The target is the bacterial transcriptional regulator MntR.

Target sequence: MPDSLSASKQDYLETILDFSQETGVARSVDIARTLGVSRASVNKSLGALRDSGLVEHEHYGNIRLTTVGLKMARAVRARHNALKMFLTEILGVDEETAEHDACRMEHAISRTTAQKLEEYLASLKK

Starting nanobody, numbered sequentially: QVQLVETGGGLVQPGGSLKLSCAASGSIYSYLSMGWYRQAPGKQRELVATMNRYGDTDSEDSVKGRFTISRDNAKNTVYLQMNSLKPEDTAVYYCNAVKRPNIIKDYWGQGTQVTVSS

The predicted pose of the binder on its target:
Amino acid sequence: MPDSLSASKQDYLETILDFSQETGVARSVDIARTLGVSRASVNKSLGALRDSGLVEHEHYGNIRLTTVGLKMARAVRARHNALKMFLTEILGVDEETAEHDACRMEHAISRTTAQKLEEYLASLKK
Amino acid sequence: QVQLVETGGGLVQPGGSLKLSCAASGSIYSYLSMGWYRQAPGKQRELVATMNRYGDTDSEDSVKGRFTISRDNAKNTVYLQMNSLKPEDTAVYYCNAVKRPNIIKDYWGQGTQVTVSS
């Protein structure tokens, strides 16, 4: 998979994960409302994600993450958490500023950089 | 906690304009989407316009070309510019936002009244 899945598409994956965990099902109409975009935009983005092997369409508008899609969605969520932790606990940035910066940074850094950050943070717990 | 504060409502004649503002607490970048809904007396709350954090928008067909959603990231504020107002636009306008972790629960402002009358 490309290292640079767009920030918007990363939000799609994380949103599908959220609905799957919270209500058991992700539907295109719910994704559209949550992300503030048209049904047409959702359909186009879900099509691209399906073509990349990250989601599957089920009957009645239900959306499911594939095994690869689930791993990627979890990685996106972990990246936000790692950046937030680094900013607050290592750099001492206040909670509100850290949340602001983490939200912007998580979509700007590569998967490789995020992974190295997560490894660094994990090494400090030893 | 999320706080959304709407301003800019009022009484206006048909054909007039108003600009609504919604100031959000915290960082606007933490919201997946922000936007405007409206509720006329005796009707259900309906979508007017929304914008996500990447600038993508959606709006109800009846307001396309007349209403424009925009935002000022430095001020954590989203705007609704309403032009060519009609009596059927009369409603309470609510700011809406969605953020993680609980995306099922929307956040709402207190509402601002817009009245369009001759």
């Amino acid at each position: 998979m490309p290292d640079s899945l767009s920030a918007s598409k990363q939000d799609y994956l994380e949103t599908i994960l959220d609905f799957s965990q919270e209500t058991g099902v992700a539907r295109s109409v719910d994704i559209a409302r949550t992300l503030g975009v048209s049904r047409a935009s959702v359909n186009k983005s879900l099509g691209a994600l399906r073509d990349s092997g990250l989601v599957e369409h089920e009957h009645y508008g239900n959306i499911r993450l594939t095994t690869v899609g689930l791993k990627m969605a979890r990685a996106v969520r972990a990246r936000h958490n790692a950046l937030k932790m680094f900013l607050t606990e290592i750099l001492g940035v206040d909670e509100e500023t850290a949340e602001h910066d983490a939200c912007r940074m998580e979509h700007a850094i590569s998967r490789t950089t995020a992974q190295k950050l997560e490894e660094y943070l994990a090494s400090l717990k030893k | 906690q999320v706080q959304l504060v709407e301003t800019g409502g009022g009484l206006v004649q048909p054909g007039g304009s108003l600009k609504l503002s919604c100031a959000a607490s915290g960082s606007i970048y933490s919201y997946l989407s922000m936007g405007w809904y409206r509720q006329a007396p005796g009707k259900q709350r309906e979508l007017v316009a929304t914008m996500n954090r990447y600038g993508d928008t959606d709006s109800e067909d009846s307001v396309k070309g007349r209403f424009t959603i925009s935002r000022d990231n430095a001020k954590n504020t989203v705007y609704l510019q309403m032009n060519s107002l009609k009596p059927e636009d009369t409603a309470v306008y609510y700011c809406n936002a969605v953020k993680r972790p609980n995306i099922i629960k929307d956040y709402w402002g207190q509402g601002t009244q817009v009245t369009v009358s001759s």

All structures and binding effects here are model predictions, and experiments might show something different.

## Variant 1

Mutating binder Ser30 to Ile, Asp58 to Val and Val98 to Ile raises predicted affinity. Ile30 rests against target Glu99, His100 and Cys103, where serine made little contact, and Ile98 reaches target Arg33 as well as Thr34. Val58 keeps target Val37 but loses Ser38. Added nonpolar packing plausibly explains the gain, and this variant becomes the parent.

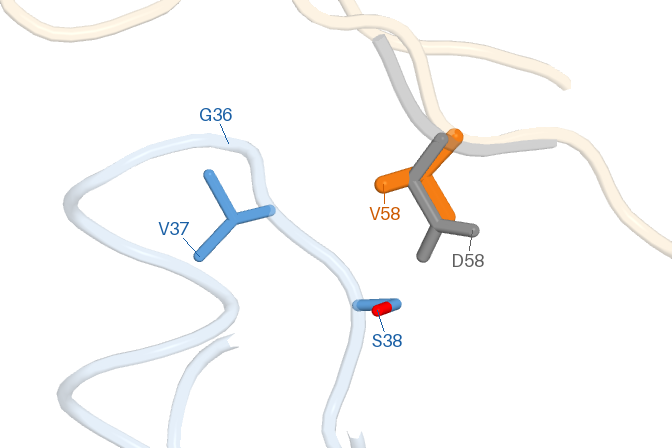
Asp58 to Val near target Val37 and Ser38, with the old side chain gray, the new one orange and target residues blue. These views use one predicted model apiece and draw its polar contacts as dashes; only those that persist from model to model count as bonds in the text.

## Variant 2

With Tyr29 to Ile, Tyr54 to Phe, Ile103 to Gln and Ile104 to Leu, the modelled interaction gets much weaker. Lacking the hydroxyl, Phe54 loses hydrogen bonds to target Asp11 and the Ala7 backbone. Gln103 leaves target Asp18, Phe19 and Thr34, although Leu104 takes over that patch. Ile29 keeps tyrosine's partners, so lost hydrogen bonds seem the likelier cost.

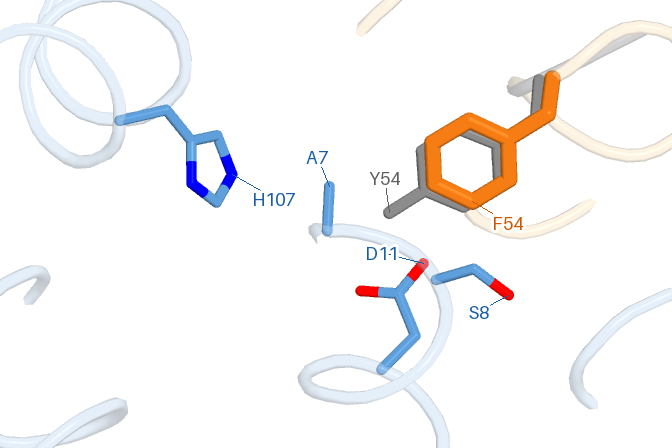
Tyr54 to Phe beside target Ala7, Ser8 and Asp11.

## Variant 3

Ser33 to Thr, Asn52 to Asp and Asn102 to Glu are together expected to hurt badly. Thr33 adds hydrogen bonds to the target backbone, but Asp52 loses one to target Leu35, and binder positions 102 and 103 lose theirs to target Glu22. Repulsion between the new glutamate and Glu22 may contribute.

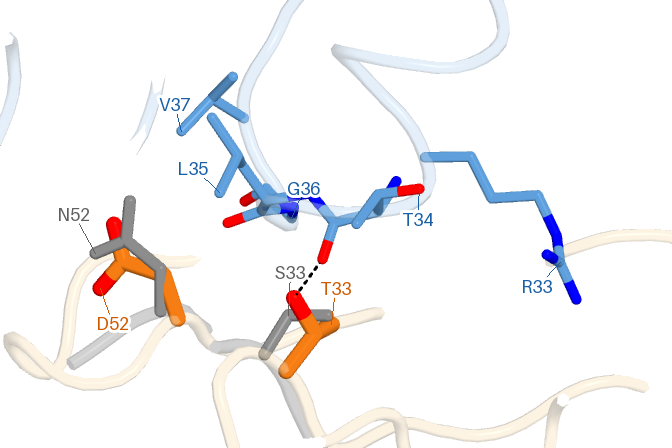
Ser33 to Thr and Asn52 to Asp along target Arg33 through Val37.

## Variant 4

Predicted affinity falls sharply with Ser33 to Asp, Asn96 to Gly, Ile103 to Leu and Ile104 to Glu. The binder cannot be placed reliably, so contacts offer no explanation. In the parent's arrangement, Glu104 would bring negative charge near target Phe19 and Glu22, probably a poor match.

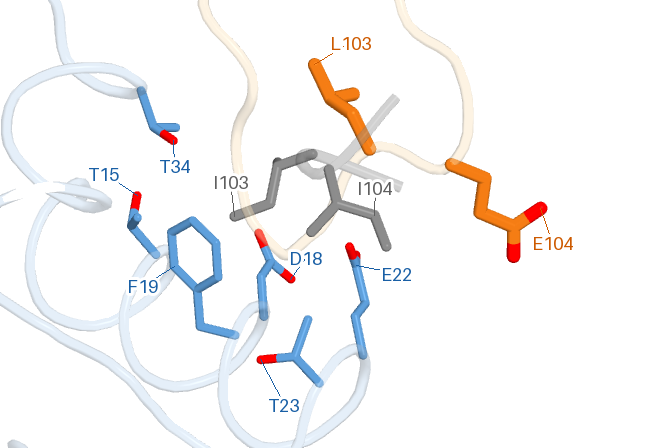
Ile103 to Leu and Ile104 to Glu, overlaid on the parent's pose, near target Phe19 and Glu22.

## Variant 5

The modelled interface deteriorates greatly with Leu32 to His, Arg100 to His and Asp106 to Glu. Binder Arg100 forms salt bridges with target Asp11, Glu14 and Asp18. The shorter, mostly neutral histidine loses them, probably the main cost. His32 shifts from target Thr34 to Asp11 and Leu35, while Glu106 preserves the bridge to target Arg33.

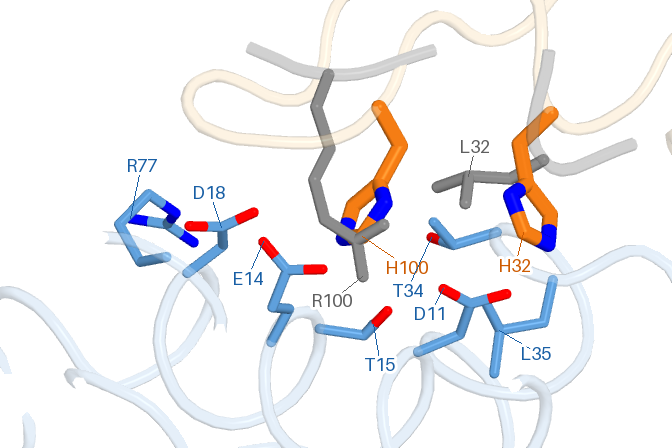
Arg100 to His and Leu32 to His near target Asp11, Glu14, Asp18 and Leu35.

## Variant 6

Asn52 to His, Arg53 to Lys, Ile98 to Lys and Ile104 to Val make the modelled interaction far weaker. Lys98 puts a like charge beside target Arg33, and the smaller Val104 only grazes target Phe19. His52 trades a hydrogen bond to target Leu35 for one to Asp11, which binder Tyr54 releases. Lys53 finds no lasting partner. Several of these changes could contribute.

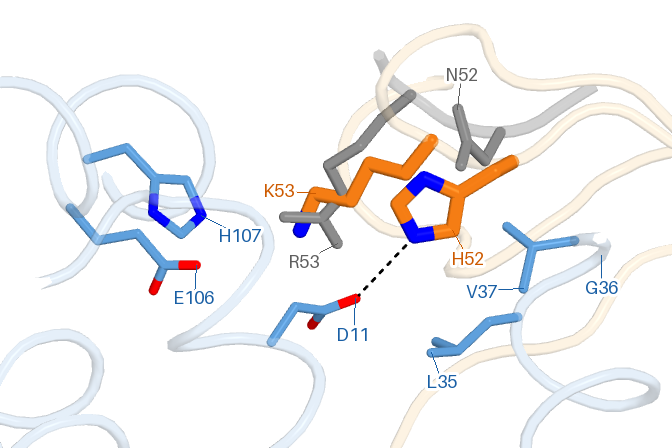
Asn52 to His and Arg53 to Lys near target Asp11, Leu35 and Val37.

## Variant 7

Predicted affinity falls with Tyr29 to Arg, Ser33 to Asn and Arg100 to Lys. Arg29 loses packing against target His100 and Arg104, while Asn33 moves a backbone hydrogen bond from target Thr34 to Arg33. Lys100 bridges target Glu14 and Glu106 but abandons Asp11, Thr15 and Asp18, suggesting that charge alone cannot replace arginine's branched hydrogen-bonding group.

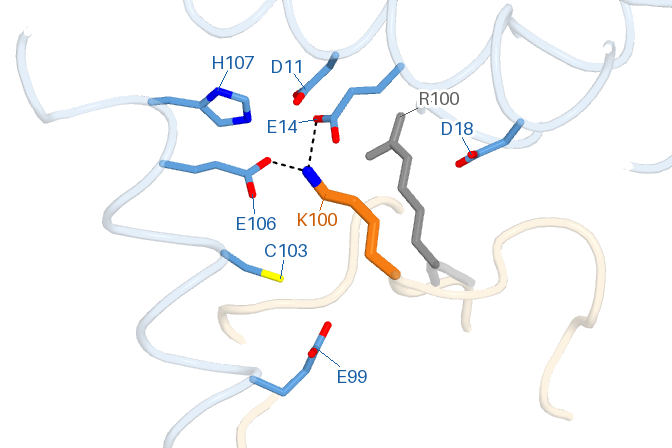
Arg100 to Lys among target Asp11, Glu14, Asp18 and Glu106.

## Variant 8

Ser27 to Pro, Ile30 to Val, Ser33 to Asn and Arg53 to Ser leave predicted affinity essentially unchanged. Pro27 loses target His100, and Val30 trades target Glu99 and Cys103 for Glu96. New hydrogen bonds, including Asn33 to target Arg33 and the Ser53 backbone to target Arg104, may compensate. The parent stays.

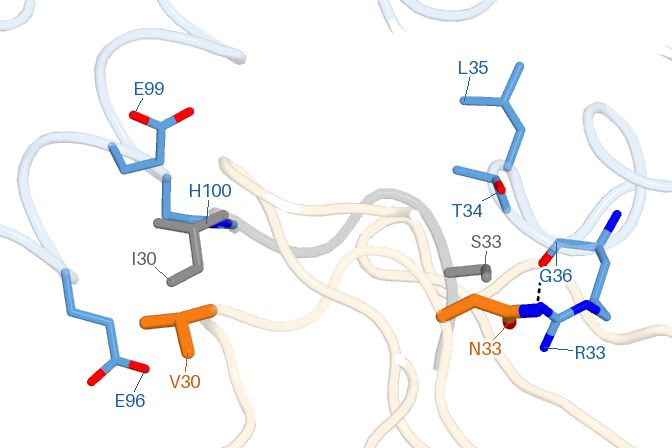
Ile30 to Val and Ser33 to Asn near target His100 and Arg33.

## Variant 9

The modelled interface improves with Tyr29 to Asp, Ser33 to Asn, Thr57 to Ile and Pro101 to Arg. Asp29 replaces packing with a hydrogen bond to target His100 and a salt bridge to target Arg104. Where proline had no partner, Arg101 bridges target Glu95 and Glu96, despite nearby Lys84. Asn33 again bonds to the target backbone, and Ile57 makes no stable contact. The new charge pairs are a plausible cause, and all four mutations carry forward.

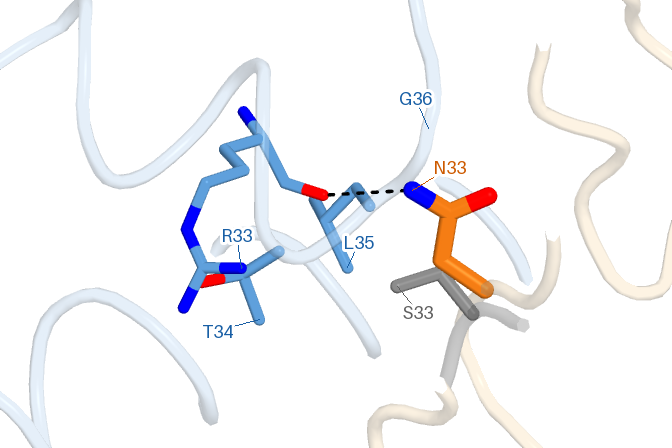
Ser33 to Asn beside target Arg33, Leu35 and Gly36.

## Variant 10

Arg53 to Lys, Ile103 to Gly and Ile104 to Leu are together expected to help. Lys53 forms a salt bridge with target Asp11, which arginine only brushed. Gly103 gives up packing on target Glu22, while Leu104 keeps target Asp18 and Thr34 and adds Phe19 and a backbone hydrogen bond to Glu22. Glycine may let the loop settle around leucine. This becomes the parent.

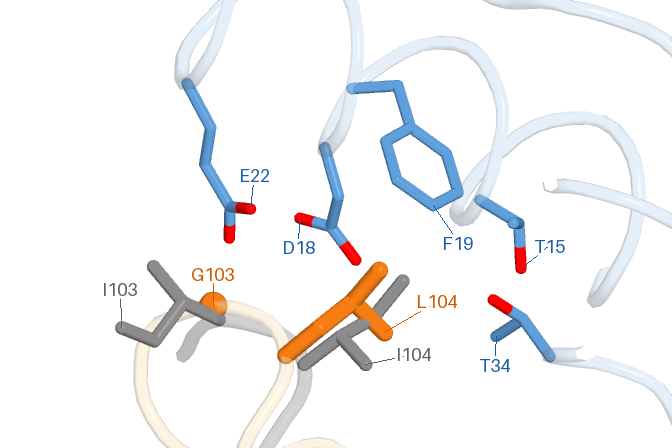
Ile104 to Leu and Ile103 to Gly near target Asp18, Phe19 and Glu22.

## Variant 11

With Asp56 to Asn, Arg100 to Lys, Arg101 to Asn and Asp106 to Arg, predicted affinity falls steeply. Lys100 gains target Glu106 but loses Thr15 and Asp18, Asn101 drops the bridges to target Glu95 and Glu96, and Arg106 cannot pair with target Arg33. These losses apparently outweigh Asn56's new packing against target Val37.

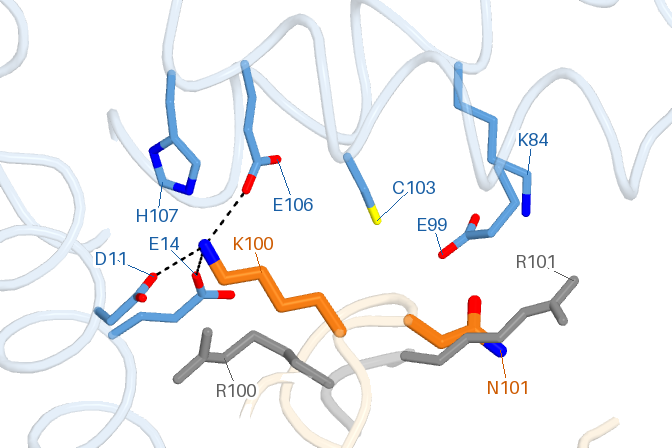
Arg100 to Lys and Arg101 to Asn near target Asp11, Glu14 and Glu99.

## Variant 12

Leu32 to Phe, Tyr54 to Lys and Asp106 to Glu weaken the modelled interaction severely. Phe32 still touches target Leu35, and Glu106 still bridges target Arg33. Lys54 loses all of tyrosine's contacts with target Ala7, Ser8 and Asp11, making it the likeliest cause.

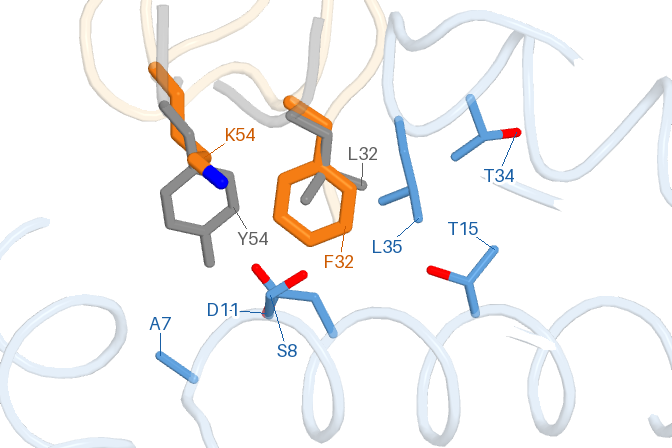
Tyr54 to Lys and Leu32 to Phe near target Ala7, Asp11 and Leu35.

## Variant 13

After Asn33 to Lys, Arg100 to Ile and Leu104 to Asp, the modelled interface deteriorates markedly. Ile100 retains some packing but no salt bridges. Lys33 brings positive charge beside target Arg33, and Asp104 leaves the target's Phe19 patch and sits near acidic Glu22. Each probably worsens the charge match.

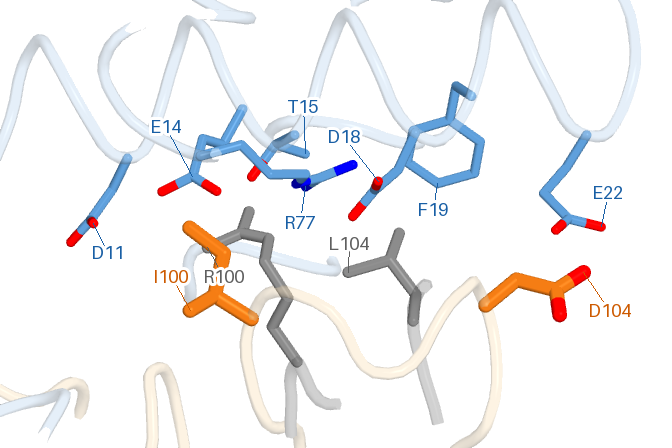
Arg100 to Ile and Leu104 to Asp near target Glu14, Phe19 and Glu22.

## Variant 14

Combining Asp29 to Gly, Asn33 to Val, Lys53 to Arg and Leu104 to Ile is expected to hurt. Arg53 and Ile104 reproduce the parent's contacts. The cost more likely comes from Gly29, which loses polar links to target His100 and Arg104, and Val33, which loses the bond to the target Arg33 backbone.

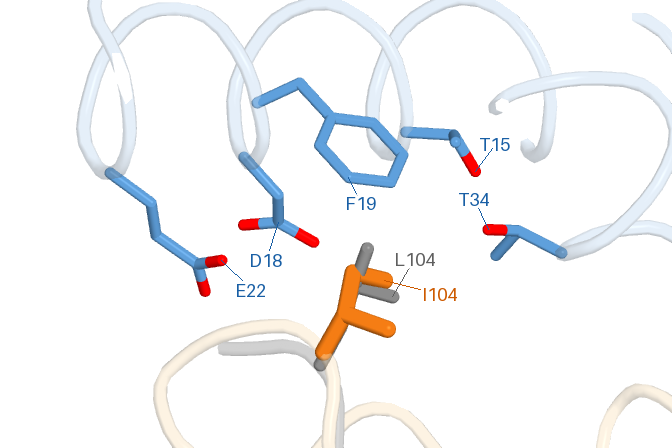
Leu104 to Ile beside target Asp18, Phe19 and Thr34.

## Variant 15

Thr50 to Ala, Lys53 to Pro and Leu104 to Arg bring a large fall in predicted affinity. Ala50, like threonine, only skims target Gly36. Arg104 on the binder keeps leucine's packing and adds bridges to target Asp18 and Glu22. Pro53 loses the bridge to target Asp11 and may distort its loop, since both neighbours also lose hydrogen bonds.

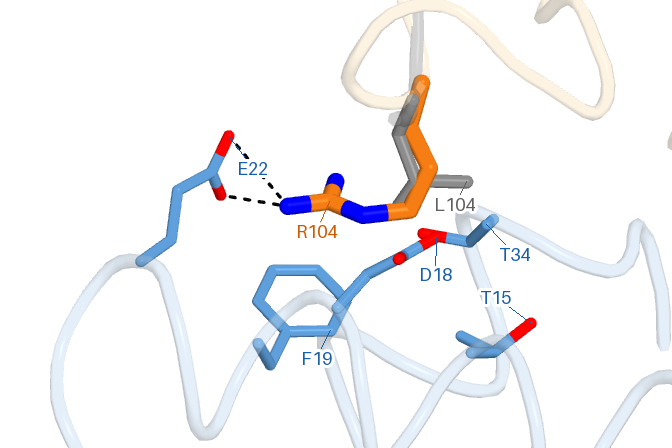
Leu104 to Arg beside target Asp18, Phe19 and Glu22.

## What MntR wants from a binder

Variant 10 is the best design overall, with predicted binding far stronger than at the start.

Final sequence: QVQLVETGGGLVQPGGSLKLSCAASGSIDIYLNMGWYRQAPGKQRELVATMNKYGDIVSEDSVKGRFTISRDNAKNTVYLQMNSLKPEDTAVYYCNAIKRRNGLKDYWGQGTQVTVSS

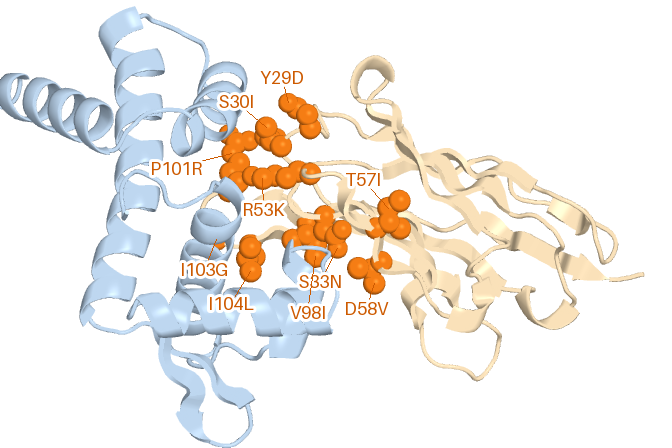
The final complex, with the target pale blue, the binder pale orange and side chains that differ from the start as orange spheres.

The predictions favor charges matched to each patch: binder Arg100 against target Asp11, Glu14 and Asp18, Arg101 against target Glu95 and Glu96, and a basic residue at 53 near target Asp11. Acidic binder residues 29 and 106 meet target Arg104 and Arg33, respectively.

They also favor the ring and hydroxyl of binder Tyr54, asparagines at 33 and 52 bonding to the target backbone, and nonpolar side chains at 30, 58, 98 and 104, the last covering target Phe19.

Changes to avoid in the binder include replacing Arg100 or Tyr54, acids at 102 or 104, positive charge near target Arg33, and proline at 53. Because the mutations come in groups, each single-position preference remains an inference.